The target here is RimI, the bacterial enzyme that acetylates ribosomal protein S18, and the binder is a 69-residue minibinder made of three helices. The chemical problem is that the site is mixed. The target offers a greasy patch built from F30, V32, M124 and L125, but basic residues (K88, R91, K126, R130) and acidic ones (E29, D155) sit close around it, and stretches of its backbone are open to hydrogen bonding. A good binder has to cover the grease without burying a charge badly, and has to answer the polar groups at the edges. The structures and binding changes described here are a computer model's predictions; nobody has observed them in an experiment.

Target sequence: MSITVTIEPLNNSYCEQIINLILPIQQIEFNVPVTLADQPDLLDIEANYLQGGGAFLGAKYGDELVGTIALINTGHQACALRKMFVKKEFRGKEHGIAQLLLDNLIQFCSANDITDIYLGTVSMLKAAHRFYEKNGFSKISADALPPYFPRMKADDVFYHFHI

Starting binder sequence: MKFTKEDIKEFEEFKKELKKFAPDEETFEKMLKGFLRSAREIYEEHGGKITARELMDEVFEEMRDAFSH

In the starting model, the binder's helix 1 laid F14, L18 and F21 against the target's M124. Helix 2 ran past F30 to P33, with R37 hydrogen-bonded to the target's backbone and E41 paired with K88. Helix 3 carried D57, which paired with R130, and then a run of contacts from F60 to the C-terminal H69. This design was the first template, the version against which each variant was judged.

The first variant was E61L, on helix 3. The binder's E61 had rested its side chain on the target's A127. E61L vs. the template, in predicted binding: a tie, so the template stayed. The whole pose shifted, and L61 now lay against F131 and Y132. Leucine suits such aromatic neighbors, but R37 lost its hydrogen bond to the backbone of E29 in the shift, and the gains and losses may have cancelled.

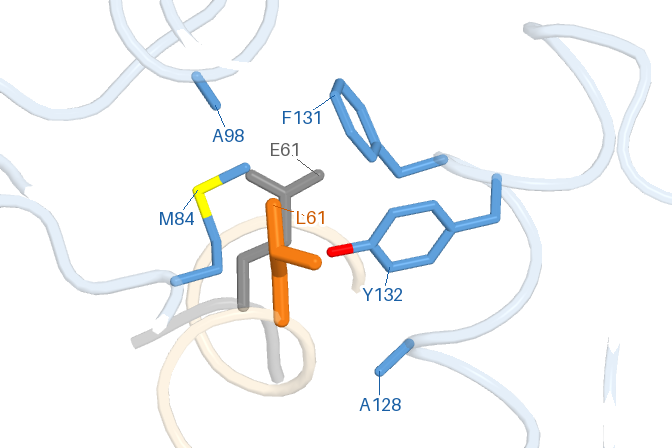
E61L on the binder, with the old side chain in gray, the new one in orange and the target's M84, A98, A128, F131 and Y132 in blue; the old binder is laid onto the new pose. In every panel, a dashed line is a polar contact in that particular model; the text follows the consensus of the predictions, so the two can differ.

Next came H69F, in the C-terminal loop. H69 had shared a backbone-to-backbone hydrogen bond with the target's K83 and touched M152. In the H69F variant, the interaction with the target was predicted to be preserved, at about the same strength, and the template was kept. F69 swung over to V32, V34 and Q39, while the K83 bond disappeared, as did D65's hydrogen bond to the backbone of V86. New nonpolar contact probably made up for lost polar contact.

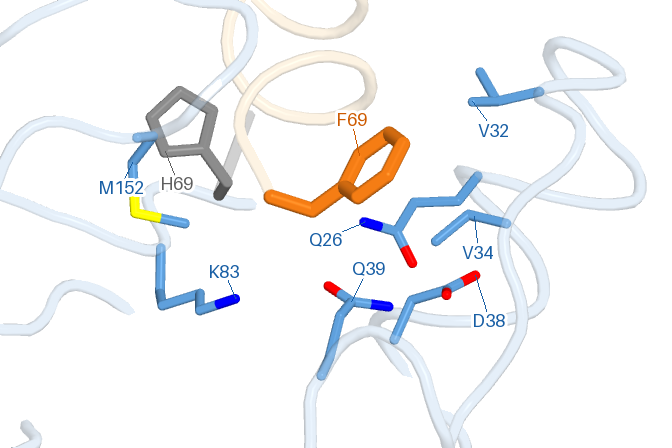
H69F on the binder, with the target's Q26, V32, V34, D38, Q39, K83 and M152.

The third variant was M31L, on helix 2, where M31 had nestled against the target's N31, V32 and P33. As for M31L, the binder was predicted to end up binding worse, and the template stood. The model did not settle on a pose it trusted, so there are no new contacts to read and they cannot explain the result.

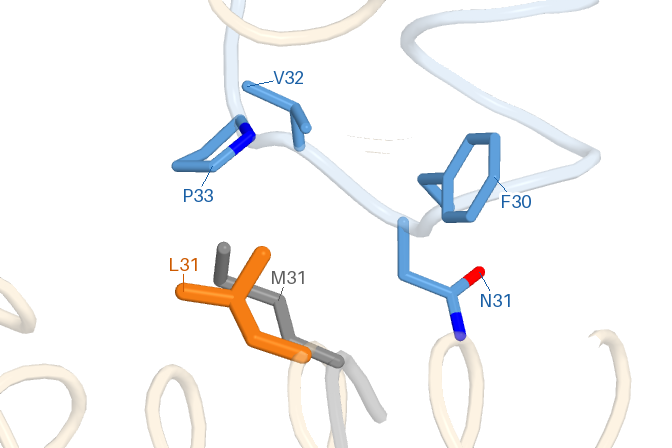
M31L on the binder, with the target's F30, N31, V32 and P33.

D65Y changed a residue near the end of helix 3. D65 had touched the target's F85, and its side chain had hydrogen-bonded to the backbone of V86. D65Y vs. the template, in predicted binding: advantage to the variant, which became the new template. Y65 gave up that hydrogen bond but spread over M84, F85, V86 and R91. The likely reason is size and aromaticity: a large ring covers much more of this largely nonpolar surface than a small acid can.

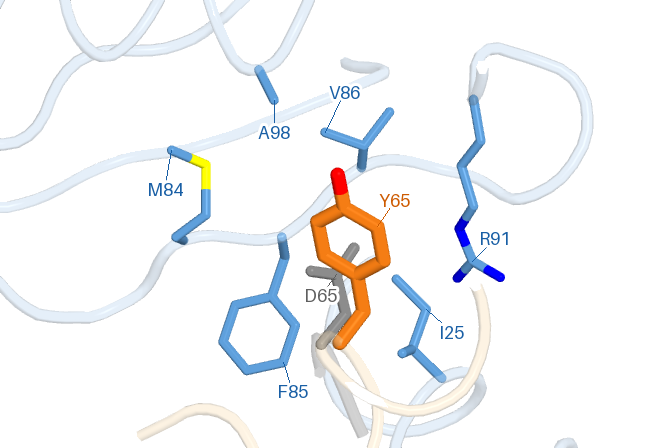
D65Y on the binder, with the target's I25, M84, F85, V86, R91 and A98.

E17D shortened an acid on helix 1 by one carbon. E17 had hydrogen-bonded to the target's S123 and rested on M124, but it also sat near D156, which carries the same negative charge. In the E17D variant, the interaction with the target was predicted to be strengthened, and D17 was carried forward. D17 kept only the M124 contact, and elsewhere D57 lost its salt bridge with R130. The gain came despite these losses, so relief from the repulsion near D156 is a plausible reason, though not a proven one.

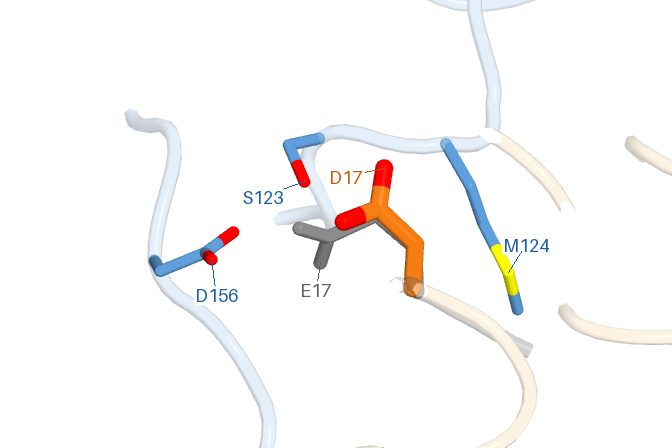
E17D on the binder, with the target's S123, M124 and D156.

S68I concerned the C-terminal loop. S68 was held by two hydrogen bonds, one from its own backbone to the target's Q26 and one from its side chain to the backbone of M84, and it also lay against F85. As for S68I, the binder was predicted to end up binding far worse, so the template remained. I68 made no lasting contact with the target. Isoleucine's side chain cannot form hydrogen bonds, which probably accounts for much of the loss.

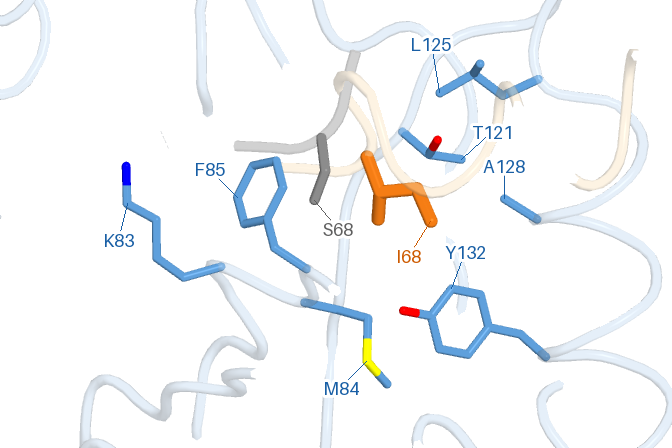
S68I on the binder, with the target's K83, M84, F85, T121, L125, A128 and Y132.

Y65N returned to the position that had just gained a tyrosine, whose ring covered the target's M84, F85, V86 and R91. Y65N vs. the template, in predicted binding: a large advantage to the template, which was kept. N65 hydrogen-bonded to the backbone of V86, much as the original aspartate had, and still touched V86 and R91, but it no longer reached M84 or F85. The hydrogen bond apparently could not replace the surface covered by the ring.

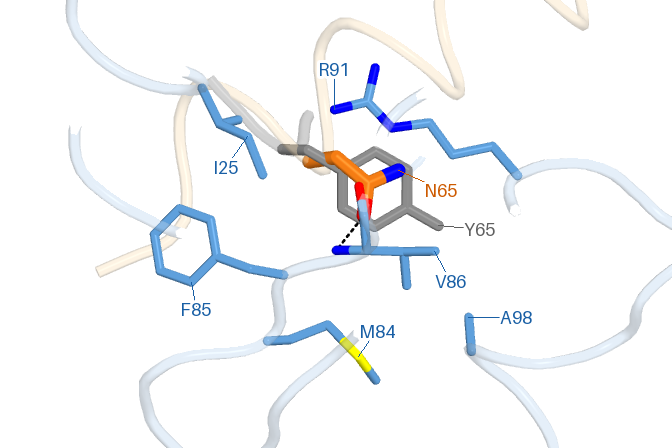
Y65N on the binder, with the target's I25, M84, F85, V86, R91 and A98.

E62T changed another helix 3 residue. E62 formed a salt bridge with the target's R91 and leaned on F30, though it also lay close to the like-charged E29. In the E62T variant, the interaction with the target was predicted to be greatly weakened, and the template stayed. T62 still touched both F30 and R91, but without a charge it could no longer pair with the arginine, and that is the likeliest cost.

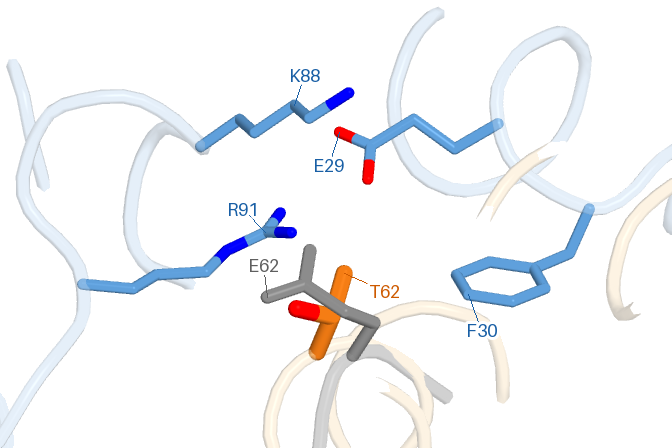
E62T on the binder, with the target's E29, F30, K88 and R91.

M63F came next, one residue along. M63 sat in the greasy patch, touching the target's F30, M124 and L125. As for M63F, the binder was predicted to end up binding worse, and the template was unchanged. F63 kept F30 and L125 but lost M124, and nearby F35 and S38 let go of F30. A bulky, rigid ring may simply fit this spot less well than a flexible methionine.

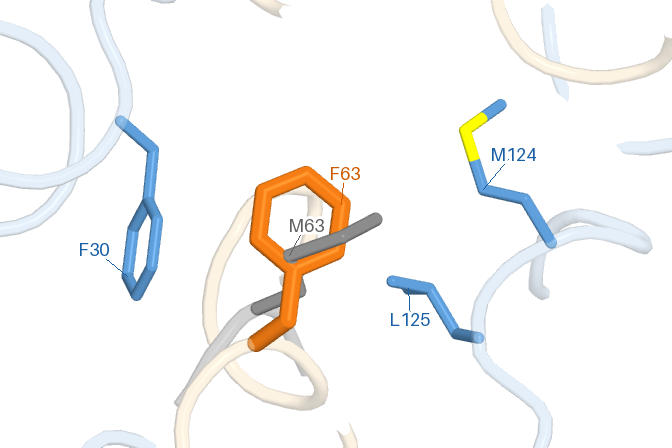
M63F on the binder, with the target's F30, M124 and L125.

R37D reversed a charge on helix 2. The side chain of R37 had hydrogen-bonded to the target's backbone at I28 and E29. R37D vs. the template, in predicted binding: advantage to the template, which stood. D37 found no lasting partner on the target. The aspartate is much shorter than the arginine, so the loss of those hydrogen bonds is a reasonable explanation.

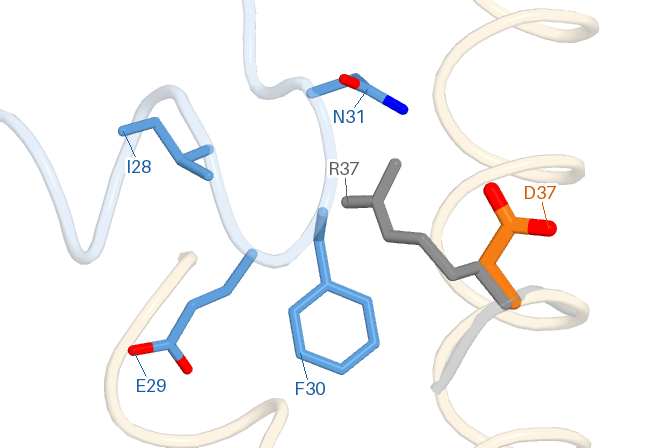
R37D on the binder, with the target's I28, E29, F30 and N31.

The next variant joined two helix 3 replacements, F60N+E62Q. F60 had only grazed the target's M124 and A127, while E62 had its salt bridge with R91, its contact with F30 and its awkward closeness to E29. In the F60N+E62Q variant, the interaction with the target was predicted to be strengthened, and both replacements entered the template. N60 hydrogen-bonded to the backbone of M124, K126 and A127, and Q62 kept F30 while exchanging the salt bridge for a hydrogen bond to R91. Polar, uncharged side chains seem to suit both places, but the two were never tried apart, so neither can claim the gain.

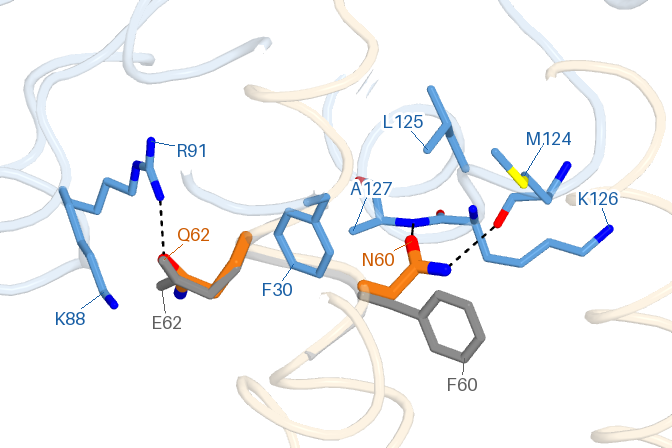
F60N and E62Q on the binder, with the target's F30, K88, R91, M124, L125, K126 and A127.

R64S+S68I also paired two replacements. R64, on helix 3, had covered the target's A127, A128 and F131; S68 held its side-chain hydrogen bond to the backbone of M84 and its contact with F85. As for R64S+S68I, the binder was predicted to end up binding worse, and the template was retained. S64 touched L125 and A128 and hydrogen-bonded to the backbone of A128, while I68 merely lay against M84. The missing hydrogen bond at 68 may have contributed, but this pair alone cannot say which replacement did the harm.

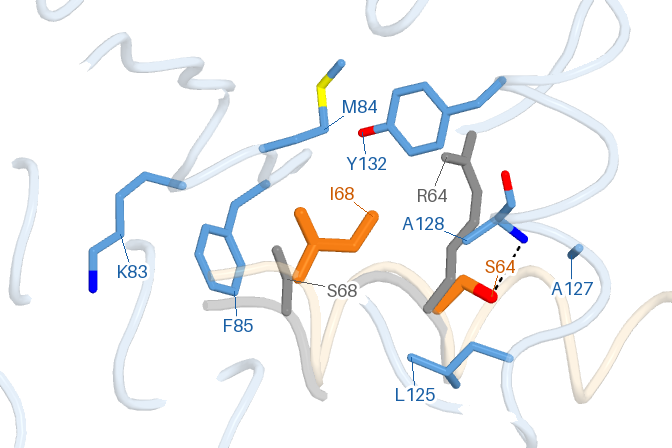
R64S and S68I on the binder, with the target's K83, M84, F85, L125, A127, A128 and Y132.

S68I was then made alone on the same template, where S68 had the same two contacts, with M84 and F85. S68I vs. the template, in predicted binding: a large advantage to the template, which stayed. I68 touched M84 but lost the hydrogen bond and F85, and helix 2 gave up its contacts with N31 and P33. A nonpolar side chain again seems a poor stand-in for serine here. Since this replacement was harmful by itself, it could account for the previous pair's loss without any help from R64S.

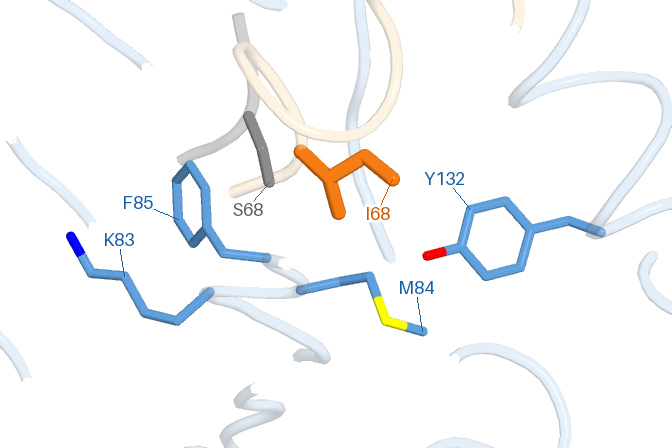
S68I on the binder, with the target's K83, M84, F85 and Y132.

G34A added a single methyl group on helix 2, where G34 had only skimmed the target's E29, F30 and N31. In the G34A variant, the interaction with the target was predicted to be preserved, and the template did not change. A34 settled against F30, but R37 lost its hydrogen bond to the backbone of I28. A small nonpolar gain may have been offset by that polar loss.

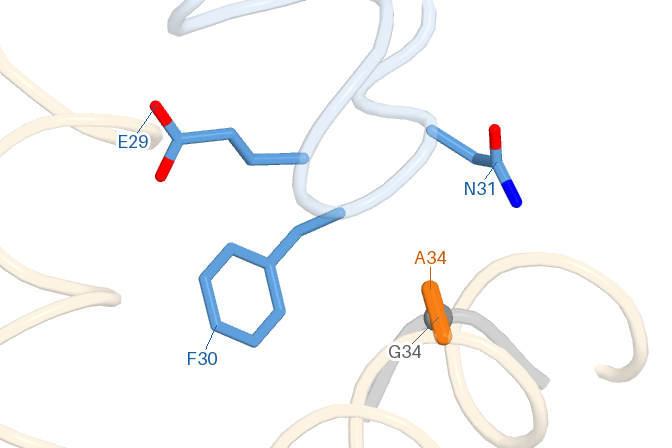
G34A on the binder, with the target's E29, F30 and N31.

D17I+E61M replaced two acids with nonpolar residues. D17 had rested on the target's M124 and E61 on A127. As for D17I+E61M, the binder was predicted to end up binding worse, so the template was kept. I17 still met M124, M61 only just reached A127, and R64 lost its own contact with A127. These differences are too small to explain the result, and the pair does not show which replacement mattered.

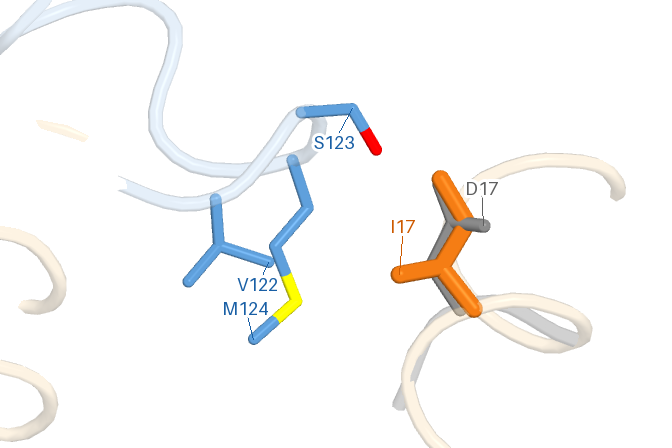
D17I on the binder, with the target's V122, S123 and M124.

F21Y+R64S combined helix 1 and helix 3. F21 had lain against the target's V122 and M124, and R64 against A127, A128 and F131. F21Y+R64S vs. the template, in predicted binding: a tie, and the template stood. Y21 kept both contacts and added A154, while S64 swapped its packing for a hydrogen bond to the backbone of A128. Tyrosine retains the aromatic ring, which may be why position 21 took the change calmly.

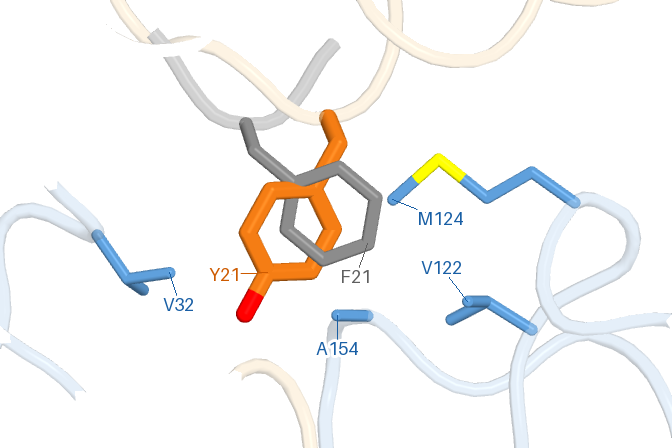
F21Y on the binder, with the target's V32, V122, M124 and A154.

K33E reversed a charge on helix 2 at a residue that had no lasting contact with the target. In the K33E variant, the interaction with the target was predicted to be preserved, at about the same strength, and the template was kept. E33 did little more than brush N31. With so little of the target within reach, the change of charge probably had little to act on.

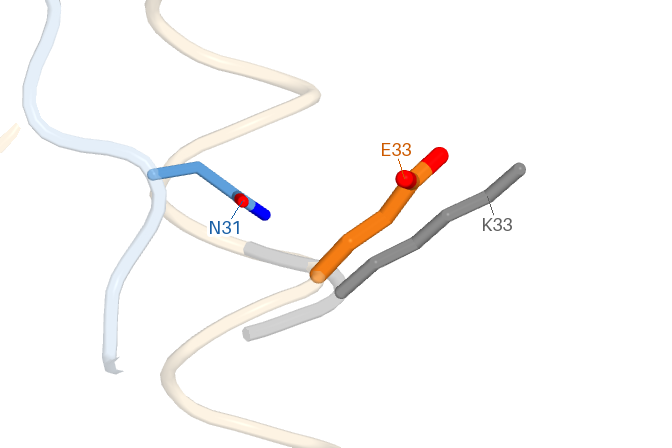
K33E on the binder, with the target's N31.

K9E+S68I joined a helix 1 charge reversal to the loop replacement seen before. K9 had touched nothing on the target, and S68 still had its hydrogen bond to the backbone of M84 and its contact with F85. As for K9E+S68I, the binder was predicted to end up binding far worse, and the template was left as it was. E9 also touched nothing, while I68 moved to V34 and Y65 lost M84. The loss of serine's hydrogen bond is again the likeliest reason, since S68I had done similar damage alone.

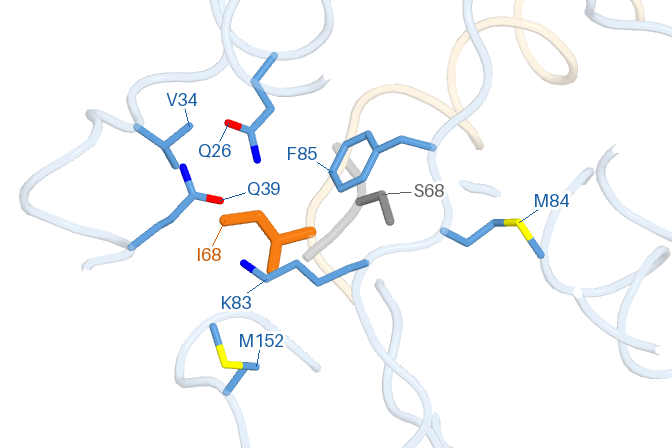
S68I on the binder, with the target's Q26, V34, Q39, K83, M84, F85 and M152.

The best design overall was therefore the template that carried E17D, F60N, E62Q and D65Y, and it was predicted to bind far better than the starting binder.

Best binder sequence: MKFTKEDIKEFEEFKKDLKKFAPDEETFEKMLKGFLRSAREIYEEHGGKITARELMDEVNEQMRYAFSH

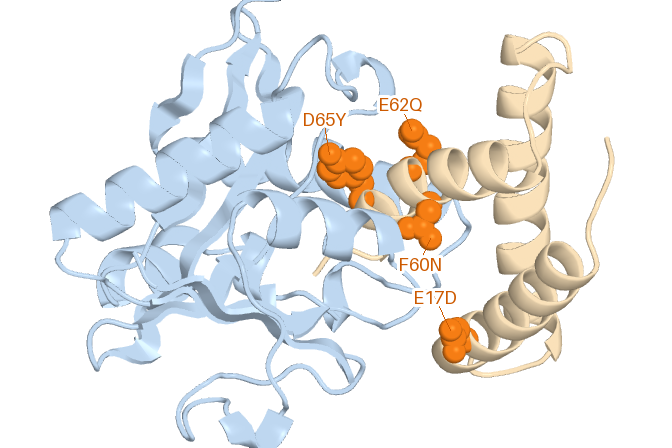
The whole complex of the best design, with the target in pale blue, the binder in pale orange and the side chains that differ from the start shown as orange spheres.

What, then, does this target want from a binder? The predictions favor a nonpolar core in which F14, L18, F21, M63 and F67 gather around the target's M124, with M63, A66 and F67 also meeting F30. Within that core, methionine was favored over phenylalanine at 63 and over leucine at 31, while 21 seemed to accept tyrosine, though that was tested only alongside R64S.

Around the core, the predictions favor side chains matched to what each one faces. Position 65 wants a large aromatic: tyrosine outdid both aspartate and asparagine. Position 68 wants serine, small and able to hydrogen-bond to the backbone of M84, and isoleucine should be avoided there, having lost in every setting tried. Position 37 wants arginine's reach to the backbone of I28 and E29, not an aspartate. Position 62 needs a side chain that can engage R91 while touching F30. Glutamate and glutamine both did so and threonine fell short, but glutamine's edge over glutamate was seen only together with F60N, so asparagine's value at 60 shares that doubt. At 17, near D156, the shorter acid was favored over the longer one, and isoleucine appeared only in a losing pair.

Other positions look more forgiving. K33E, G34A, E61L and H69F each left predicted binding about level, so changes there are less likely to repay the effort. The salt bridges from E41 to K88 and from D57 to R130 suit the basic rim of the site, but neither acid was ever replaced, so their worth remains untested.